Mutation trials of a nanobody against a DUF370 domain-containing protein

A lysine on a helix, followed three and four positions later by two glutamates, gives this target site its character: one positive charge beside two negative ones. The target is a DUF370 domain-containing protein from Eubacteriales, and the binder is a nanobody. Every structure and every binding effect reported here was computed, not measured.

Target sequence: MNIYFYKIKIVWVIDLYLHLGGDEIVNIKDIVAIMDIEKTTLSPLTREFLKMAEEEGFIKTIIDGEIPKSFIVAYKNGMQVIYLSPLSVTTLYRRYKKLEMLRRQAIG

Starting nanobody sequence: QVQLVESGGGLVQAGGSLRLSCAASGRTSYIYSMAWFRQAPGKEREFVAAVDAFGNTEYADSVKGRFTISRDNAKNTVFLQMNSLKPEDTAVYYCAAGKSILLYDRPEEYDYWGQGTQVTVSS

A model of the two together, with the target as the first chain:
């Protein structure tokens, strides 16, 4: 997925939600990044980022007892939330792209 | 509701090697991290090594290059290969397991503990 939406130029007209696994959904406008856990935690910087987030209480595990495959960085109501999802980045990115296409079609 | 059982301890001469094993049983799907700690008489329990579910490891400085932690996720078993053993490695070695996907060098971050296995290194 393209995360270059970090500049807000267009007000979202339609609320579209990405299912992260279990019962968790998130508005696609709130998503900052979708990251592969195994690949990115090879980096000590990623591990330190996640440690700080866990210590600050920002981590939300979607399904206890499953090894997460991805983490999703979201910014909602001025708050950072990091979801640990059992779904792969490939699955989440494919779903995100479908939702983005629907949004683009609705805007025109 | 997780049980950890260590094995492989014993008496060995300085310079020798031992391999510790720790088998987890019970509700092991809740275990993401596993670690070894050790405690010598009259001392506090100290971190030795840890491994996460993805194969990332951390080691105490005192054991780097001599000890190797590894994990068999299919059998929920963690191993500690200890080479070039020194008398100061003498301790009871404890297996620990945690619910966090992150590795910590502090005992309070781990949720489950084994009973320990004695390692004695003679000079």

Residues are numbered sequentially along each chain, not by an antibody scheme. The lysine is K51 and the glutamates are E54 and E55. The rest of the site comprises the helix residues I37, E38, T41, L42, R47 and L50, the loop D64 to P68, and L84 on a strand. In the starting model, the nanobody's CDR1 lay against the loop, CDR2 reached I37, E38, K51 and I67, and CDR3 covered the K51 to E55 stretch and P68. Each trial below was compared with the current lead, meaning the best design up to that point.

1. Trial 1 tested S100R in CDR3. In the starting design, S100 hydrogen-bonded to target E54. Predicted affinity fell sharply, and the starting design remained the current lead. The model did not place R100 reliably, so no new contacts can be described. An arginine could in principle pair with E54, so the likelier problem is its bulk where a small serine had fitted.

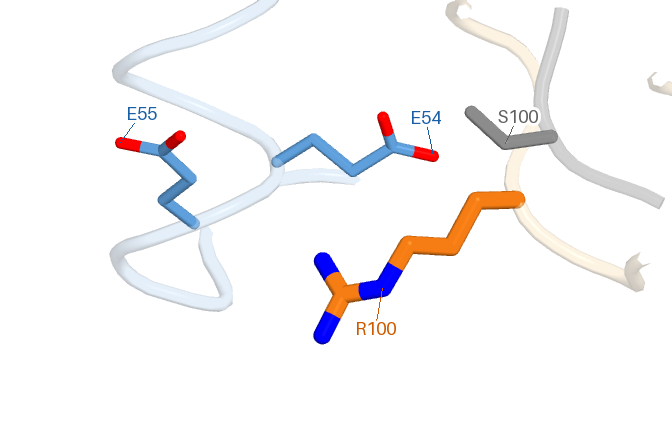
Close-up of S100R with target residues E54 and E55; the old side chain is gray, the new one orange and the target's residues blue. These views use one predicted model apiece and draw its polar contacts as dashes; the discussion ignores those that don't recur across predictions.

2. Trial 2 combined Y30K/S100N/L102Y. Y30, in CDR1, packed against D64 and G65 of the target loop; S100 hydrogen-bonded to E54; L102, also in CDR3, packed against L50, K51 and E54. The predicted effect was strongly negative, and the lead was unchanged. None of the three new side chains was placed with confidence. Both CDR3 replacements are larger than the originals, which may have crowded the helix, but the trial cannot separate the three mutations.

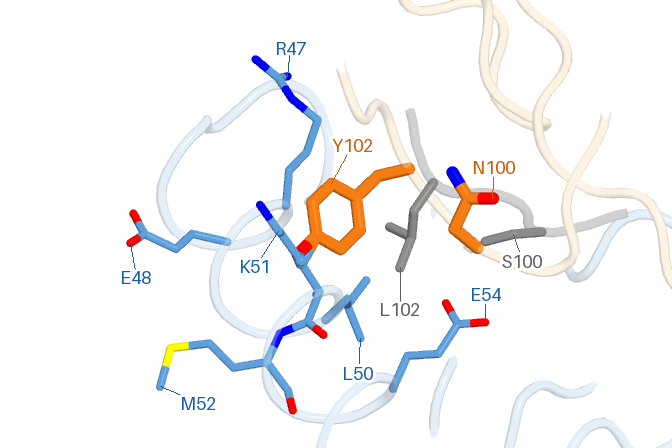
Close-up of L102Y and S100N with target residues R47, E48, L50, K51, M52 and E54.

3. Trial 3 combined N56W/S100R/I101V. N56, in CDR2, made only marginal contact with T41, L42 and R47; S100 held its hydrogen bond to E54; I101, in CDR3, packed against P68. Predicted affinity fell, though less steeply than in the first two trials, and the lead stood. The new side chains could not be located reliably. S100R had already done badly alone, so it probably contributed here, while the shares of N56W and I101V remain unknown.

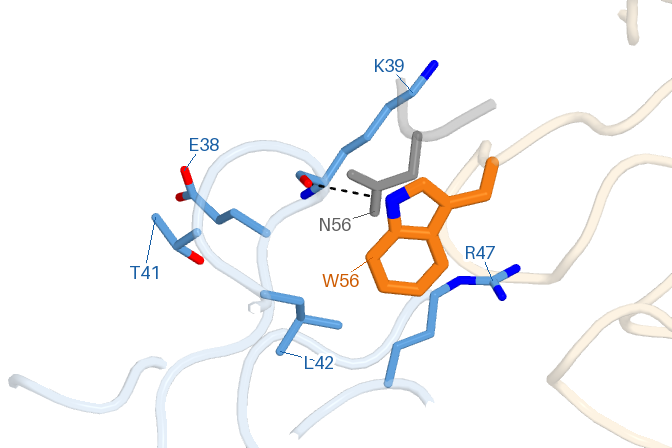
Close-up of N56W with target residues E38, K39, T41, L42 and R47.

4. Trial 4 returned to position 100 with S100E alone, again replacing the serine that hydrogen-bonded to E54. The predicted effect was strongly negative, and the current lead kept its serine. The model gave no dependable position for E100. Like arginine, glutamate is much larger than serine, and it would also bring a second negative charge close to E54.

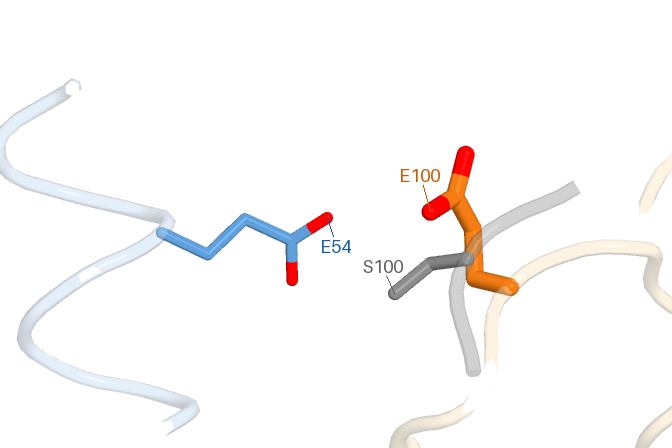
Close-up of S100E with target residue E54.

5. Trial 5 tested R106D in CDR3. R106 formed a salt bridge with target E55. Once more predicted affinity dropped sharply, leaving the lead as it was. D106 had no trustworthy placement. The mutation replaces a positive charge with a negative one opposite a glutamate, so an attraction was probably exchanged for a repulsion.

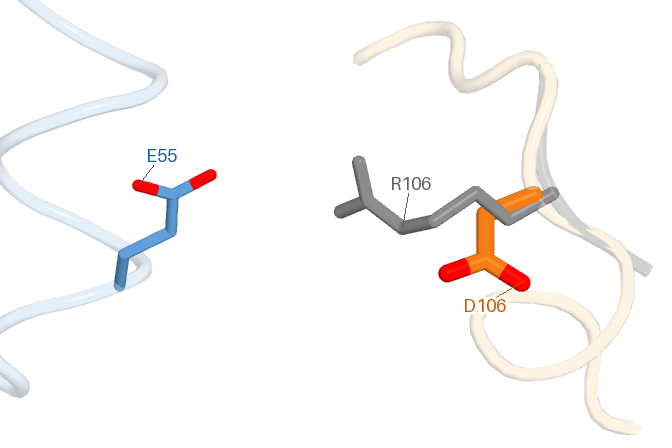
Close-up of R106D with target residue E55.

6. Trial 6 tested E109R, near the end of CDR3. E109 had no stable contact with the target. Predicted affinity rose, and E109R was carried forward in a new current lead. R109 formed a salt bridge with E54. The likely reason is charge: a positive side chain suits this acidic part of the helix better than a negative one.

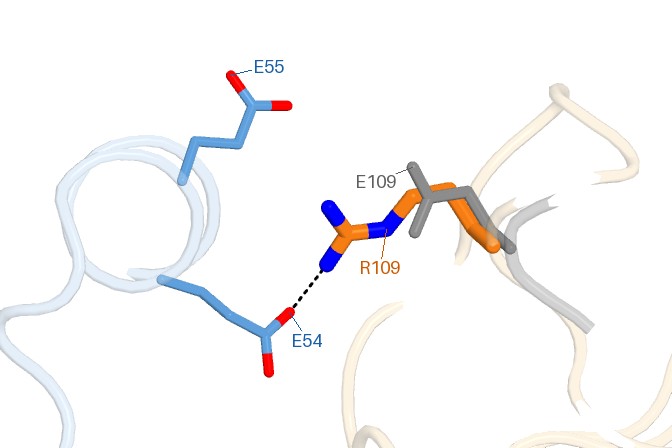
Close-up of E109R with target residues E54 and E55.

7. Trial 7 combined Y32R/Y104P/R106F. Y32, in CDR1, hydrogen-bonded to the backbone of G65 and E66 and packed against E66 and I67; Y104, in CDR3, packed against K51 and hydrogen-bonded to E54; R106 held its salt bridge with E55. The predicted effect was strongly negative, and the lead with R109 was retained. No replacement was placed confidently. Phenylalanine cannot form the salt bridge that arginine made, which probably hurt, but the three mutations cannot be ranked.

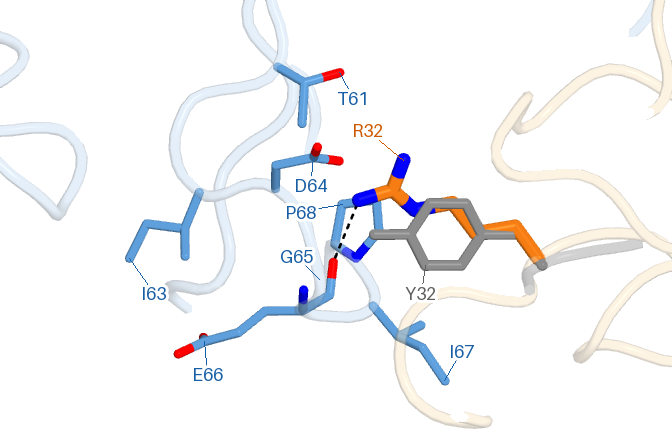
Close-up of Y32R with target residues T61, I63, D64, G65, E66, I67 and P68.

8. Trial 8 combined S29L/R109K. S29, in CDR1, packed against G65, and R109 formed its salt bridge with E54. Predicted affinity was essentially unchanged, so neither mutation was kept. L29 made no lasting contact, while K109 packed against E55 and formed a salt bridge with it. Around them, Y30 gave up D64 and G65 for I67, I31 gained G65 and I67, and Y32 lost its hydrogen bond to the G65 backbone. Lysine keeps arginine's positive charge, which may explain why position 109 tolerated the swap.

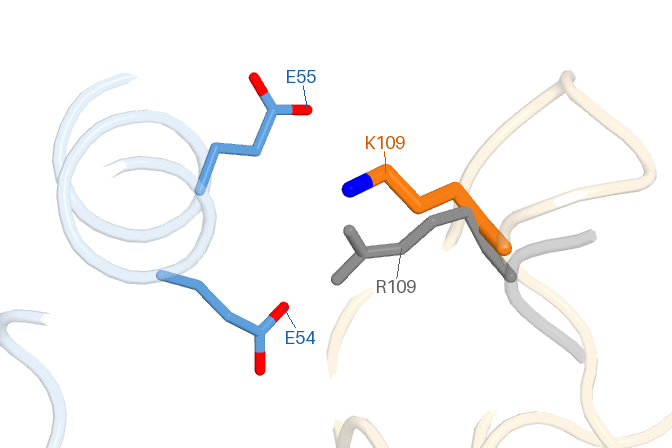
Close-up of R109K with target residues E54 and E55.

9. Trial 9 tested Y104H. The tyrosine packed against K51 and hydrogen-bonded to E54. Predicted affinity fell, and the current lead kept Y104. H104 preserved both of those contacts, but I101 lost its packing against L84. Histidine's smaller ring may fill the space less well, although the contacts at position 104 do not themselves account for the drop.

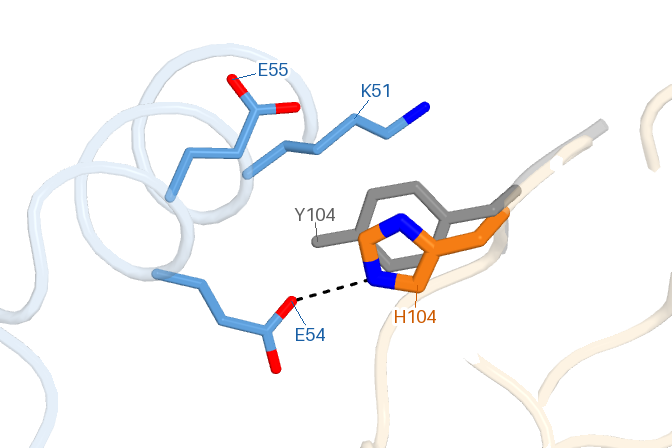
Close-up of Y104H with target residues K51, E54 and E55.

10. Trial 10 combined S100I/L102G. S100 hydrogen-bonded to E54, and L102 packed against L50, K51 and E54. The predicted effect was strongly negative, with no change of lead. Neither new residue was modelled with confidence. Isoleucine's side chain cannot hydrogen-bond to E54, and glycine has no side chain to pack against L50; either loss could matter, and the trial does not divide the blame.

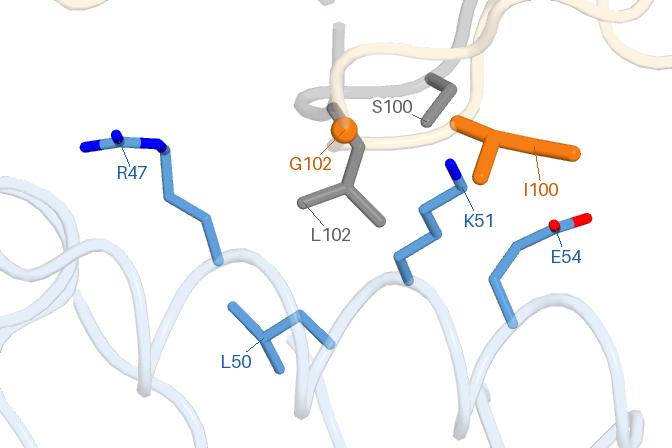
Close-up of L102G and S100I with target residues R47, L50, K51 and E54.

11. Trial 11 tested F54Y in CDR2. F54 packed against I37, E38 and I67. Predicted affinity rose sharply, and F54Y joined E109R in the current lead. Y54 kept all three packing contacts and added a hydrogen bond to the backbone of P68; nearby, N56 gained one to T41. The probable advantage is that tyrosine keeps the aromatic ring while adding a hydroxyl group that can hydrogen-bond.

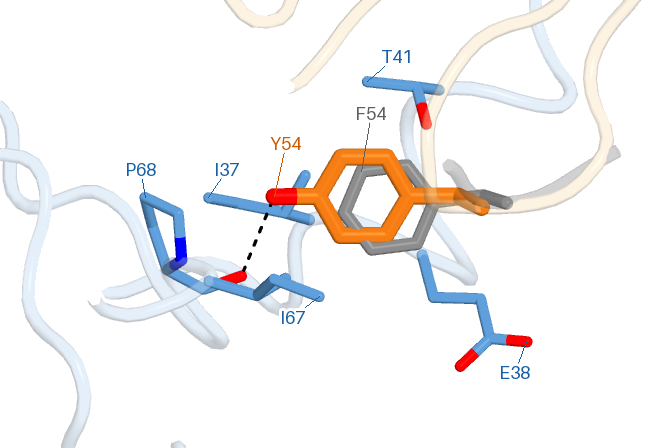
Close-up of F54Y with target residues I37, E38, T41, I67 and P68.

12. Trial 12 tested Y104K, again replacing the tyrosine that packed against K51 and hydrogen-bonded to E54. Predicted affinity fell sharply, and Y104 stayed. K104 did form a salt bridge with E54, but the packing against K51 was gone, as was the backbone hydrogen bond from L103 to K51. Losing the aromatic ring and setting a second positive charge near K51 probably outweighed the new salt bridge.

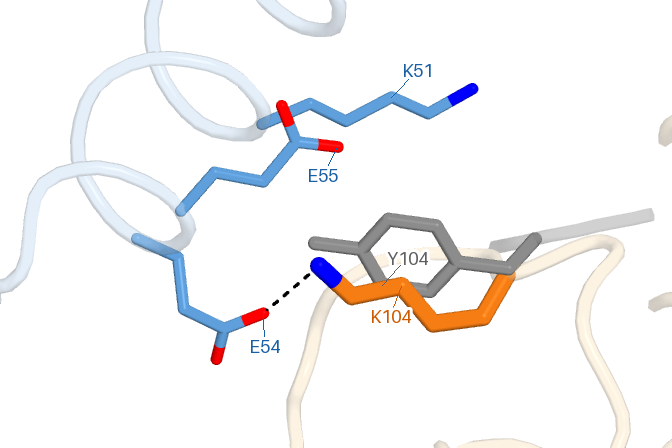
Close-up of Y104K with target residues K51, E54 and E55.

13. Trial 13 combined S33V/Y54N/R106K. S33, in CDR1, had no stable target contact; Y54 packed against I37, E38 and I67 and hydrogen-bonded to the P68 backbone; R106 held its salt bridge with E55. The predicted effect was strongly negative, and the lead was unaltered. The replacements had no reliable positions. Asparagine is smaller and lacks an aromatic ring, so lost packing at position 54 is a plausible cause, though not one this trial isolates.

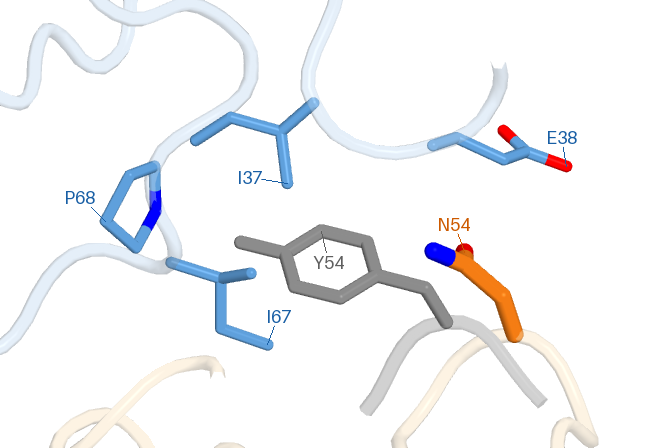
Close-up of Y54N with target residues I37, E38, I67 and P68.

14. Trial 14 tested Y104W at the position that packed against K51 and hydrogen-bonded to E54. Predicted affinity barely moved, so the current lead kept tyrosine. W104 retained both contacts and also packed against E54 and E55. Tryptophan is aromatic like tyrosine, which probably explains why it was accepted; the extra packing brought no clear predicted benefit.

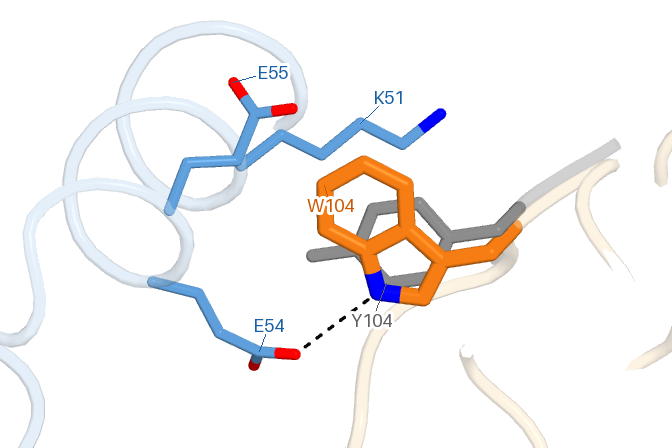
Close-up of Y104W with target residues K51, E54 and E55.

15. Trial 15 combined Y32H/A53V/Y104W. Y32 hydrogen-bonded to the backbone of G65 and E66 and packed against E66 and I67; A53, in CDR2, packed against I67; Y104 had the contacts described in trial 14. Predicted affinity rose, and all three mutations entered the current lead. H32 kept only the hydrogen bond to the E66 backbone, V53 still packed against I67, and W104 behaved as it had alone. Valine's larger nonpolar side chain may suit I67 better, but the gain belongs to the combination.

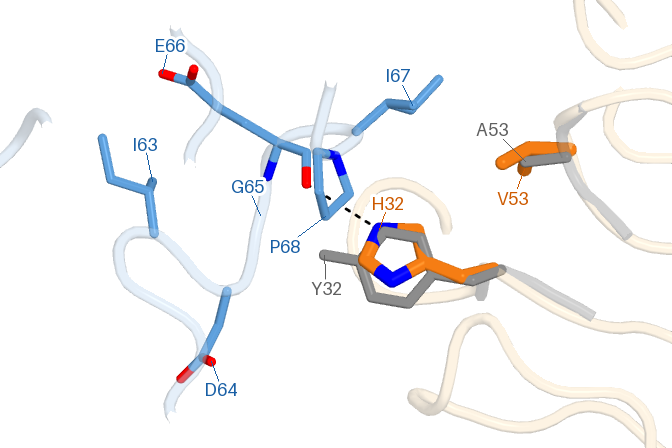
Close-up of Y32H and A53V with target residues I63, D64, G65, E66, I67 and P68.

16. Trial 16 combined D52N/L102V. D52, in CDR2, had no stable target contact, and L102 packed against L50, K51 and E54. The predicted effect was positive, and both mutations were carried forward. N52 still made no stable contact, while V102 kept all of leucine's. N56 gained a hydrogen bond to the T41 backbone, but E58 lost its salt bridge with K51 and L103 its backbone hydrogen bond to the same lysine. These mixed changes do not clearly explain the gain.

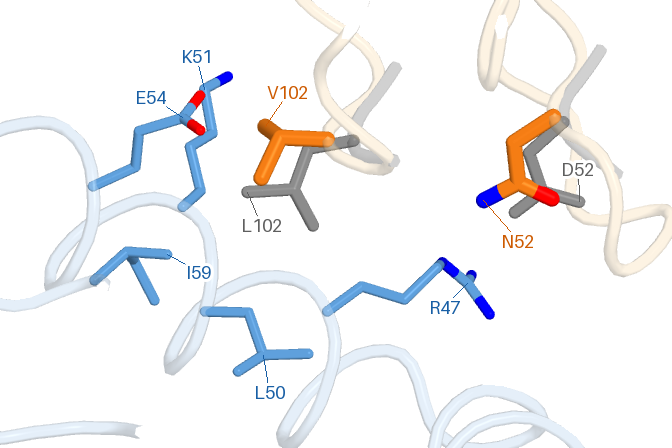
Close-up of L102V and D52N with target residues R47, L50, K51, E54 and I59.

The design from trial 16 was the overall best, with predicted affinity far above that of the starting nanobody. It carries Y32H, D52N, A53V, F54Y, L102V, Y104W and E109R.

Final nanobody sequence: QVQLVESGGGLVQAGGSLRLSCAASGRTSYIHSMAWFRQAPGKEREFVAAVNVYGNTEYADSVKGRFTISRDNAKNTVFLQMNSLKPEDTAVYYCAAGKSIVLWDRPERYDYWGQGTQVTVSS

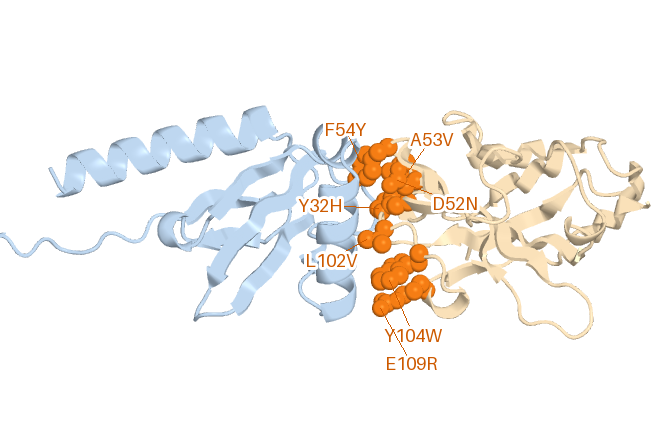
The whole final complex, with the target in pale blue, the binder in pale orange and the side chains that differ from the start as orange spheres.

What this target wants from a binder

The predictions favor a CDR3 matched to the acidic helix. Position 106 appears to need arginine, which pairs with E55: aspartate alone was strongly unfavorable, while phenylalanine and lysine appeared only in failed combinations. Position 109 favors a positive charge, and in the final model R109 pairs with E55 rather than E54. Positive charge is not welcome everywhere, however. Position 100 favors a small serine bonded to E54, since arginine and glutamate each failed alone. Position 104 favors a large aromatic side chain, tyrosine or tryptophan; histidine was worse and lysine much worse.

Position 102 seems to suit a medium-sized nonpolar residue against L50, with leucine and valine both workable; tyrosine and glycine were tried only alongside changes at S100. I101 adds nonpolar packing against I37, P68 and L84.

In CDR2, position 54 favors tyrosine, which combines packing on I37, E38 and I67 with a hydrogen bond to the P68 backbone. V53 packs against I67, N56 bonds to T41, and E58 pairs with R47 in the final model, though E58 was never varied. In CDR1, Y30 packs against D64 and G65, and position 32 accepted histidine within a successful combination.

The clearest things to avoid are bulk at position 100, negative charge at position 106 and loss of the aromatic ring at position 104.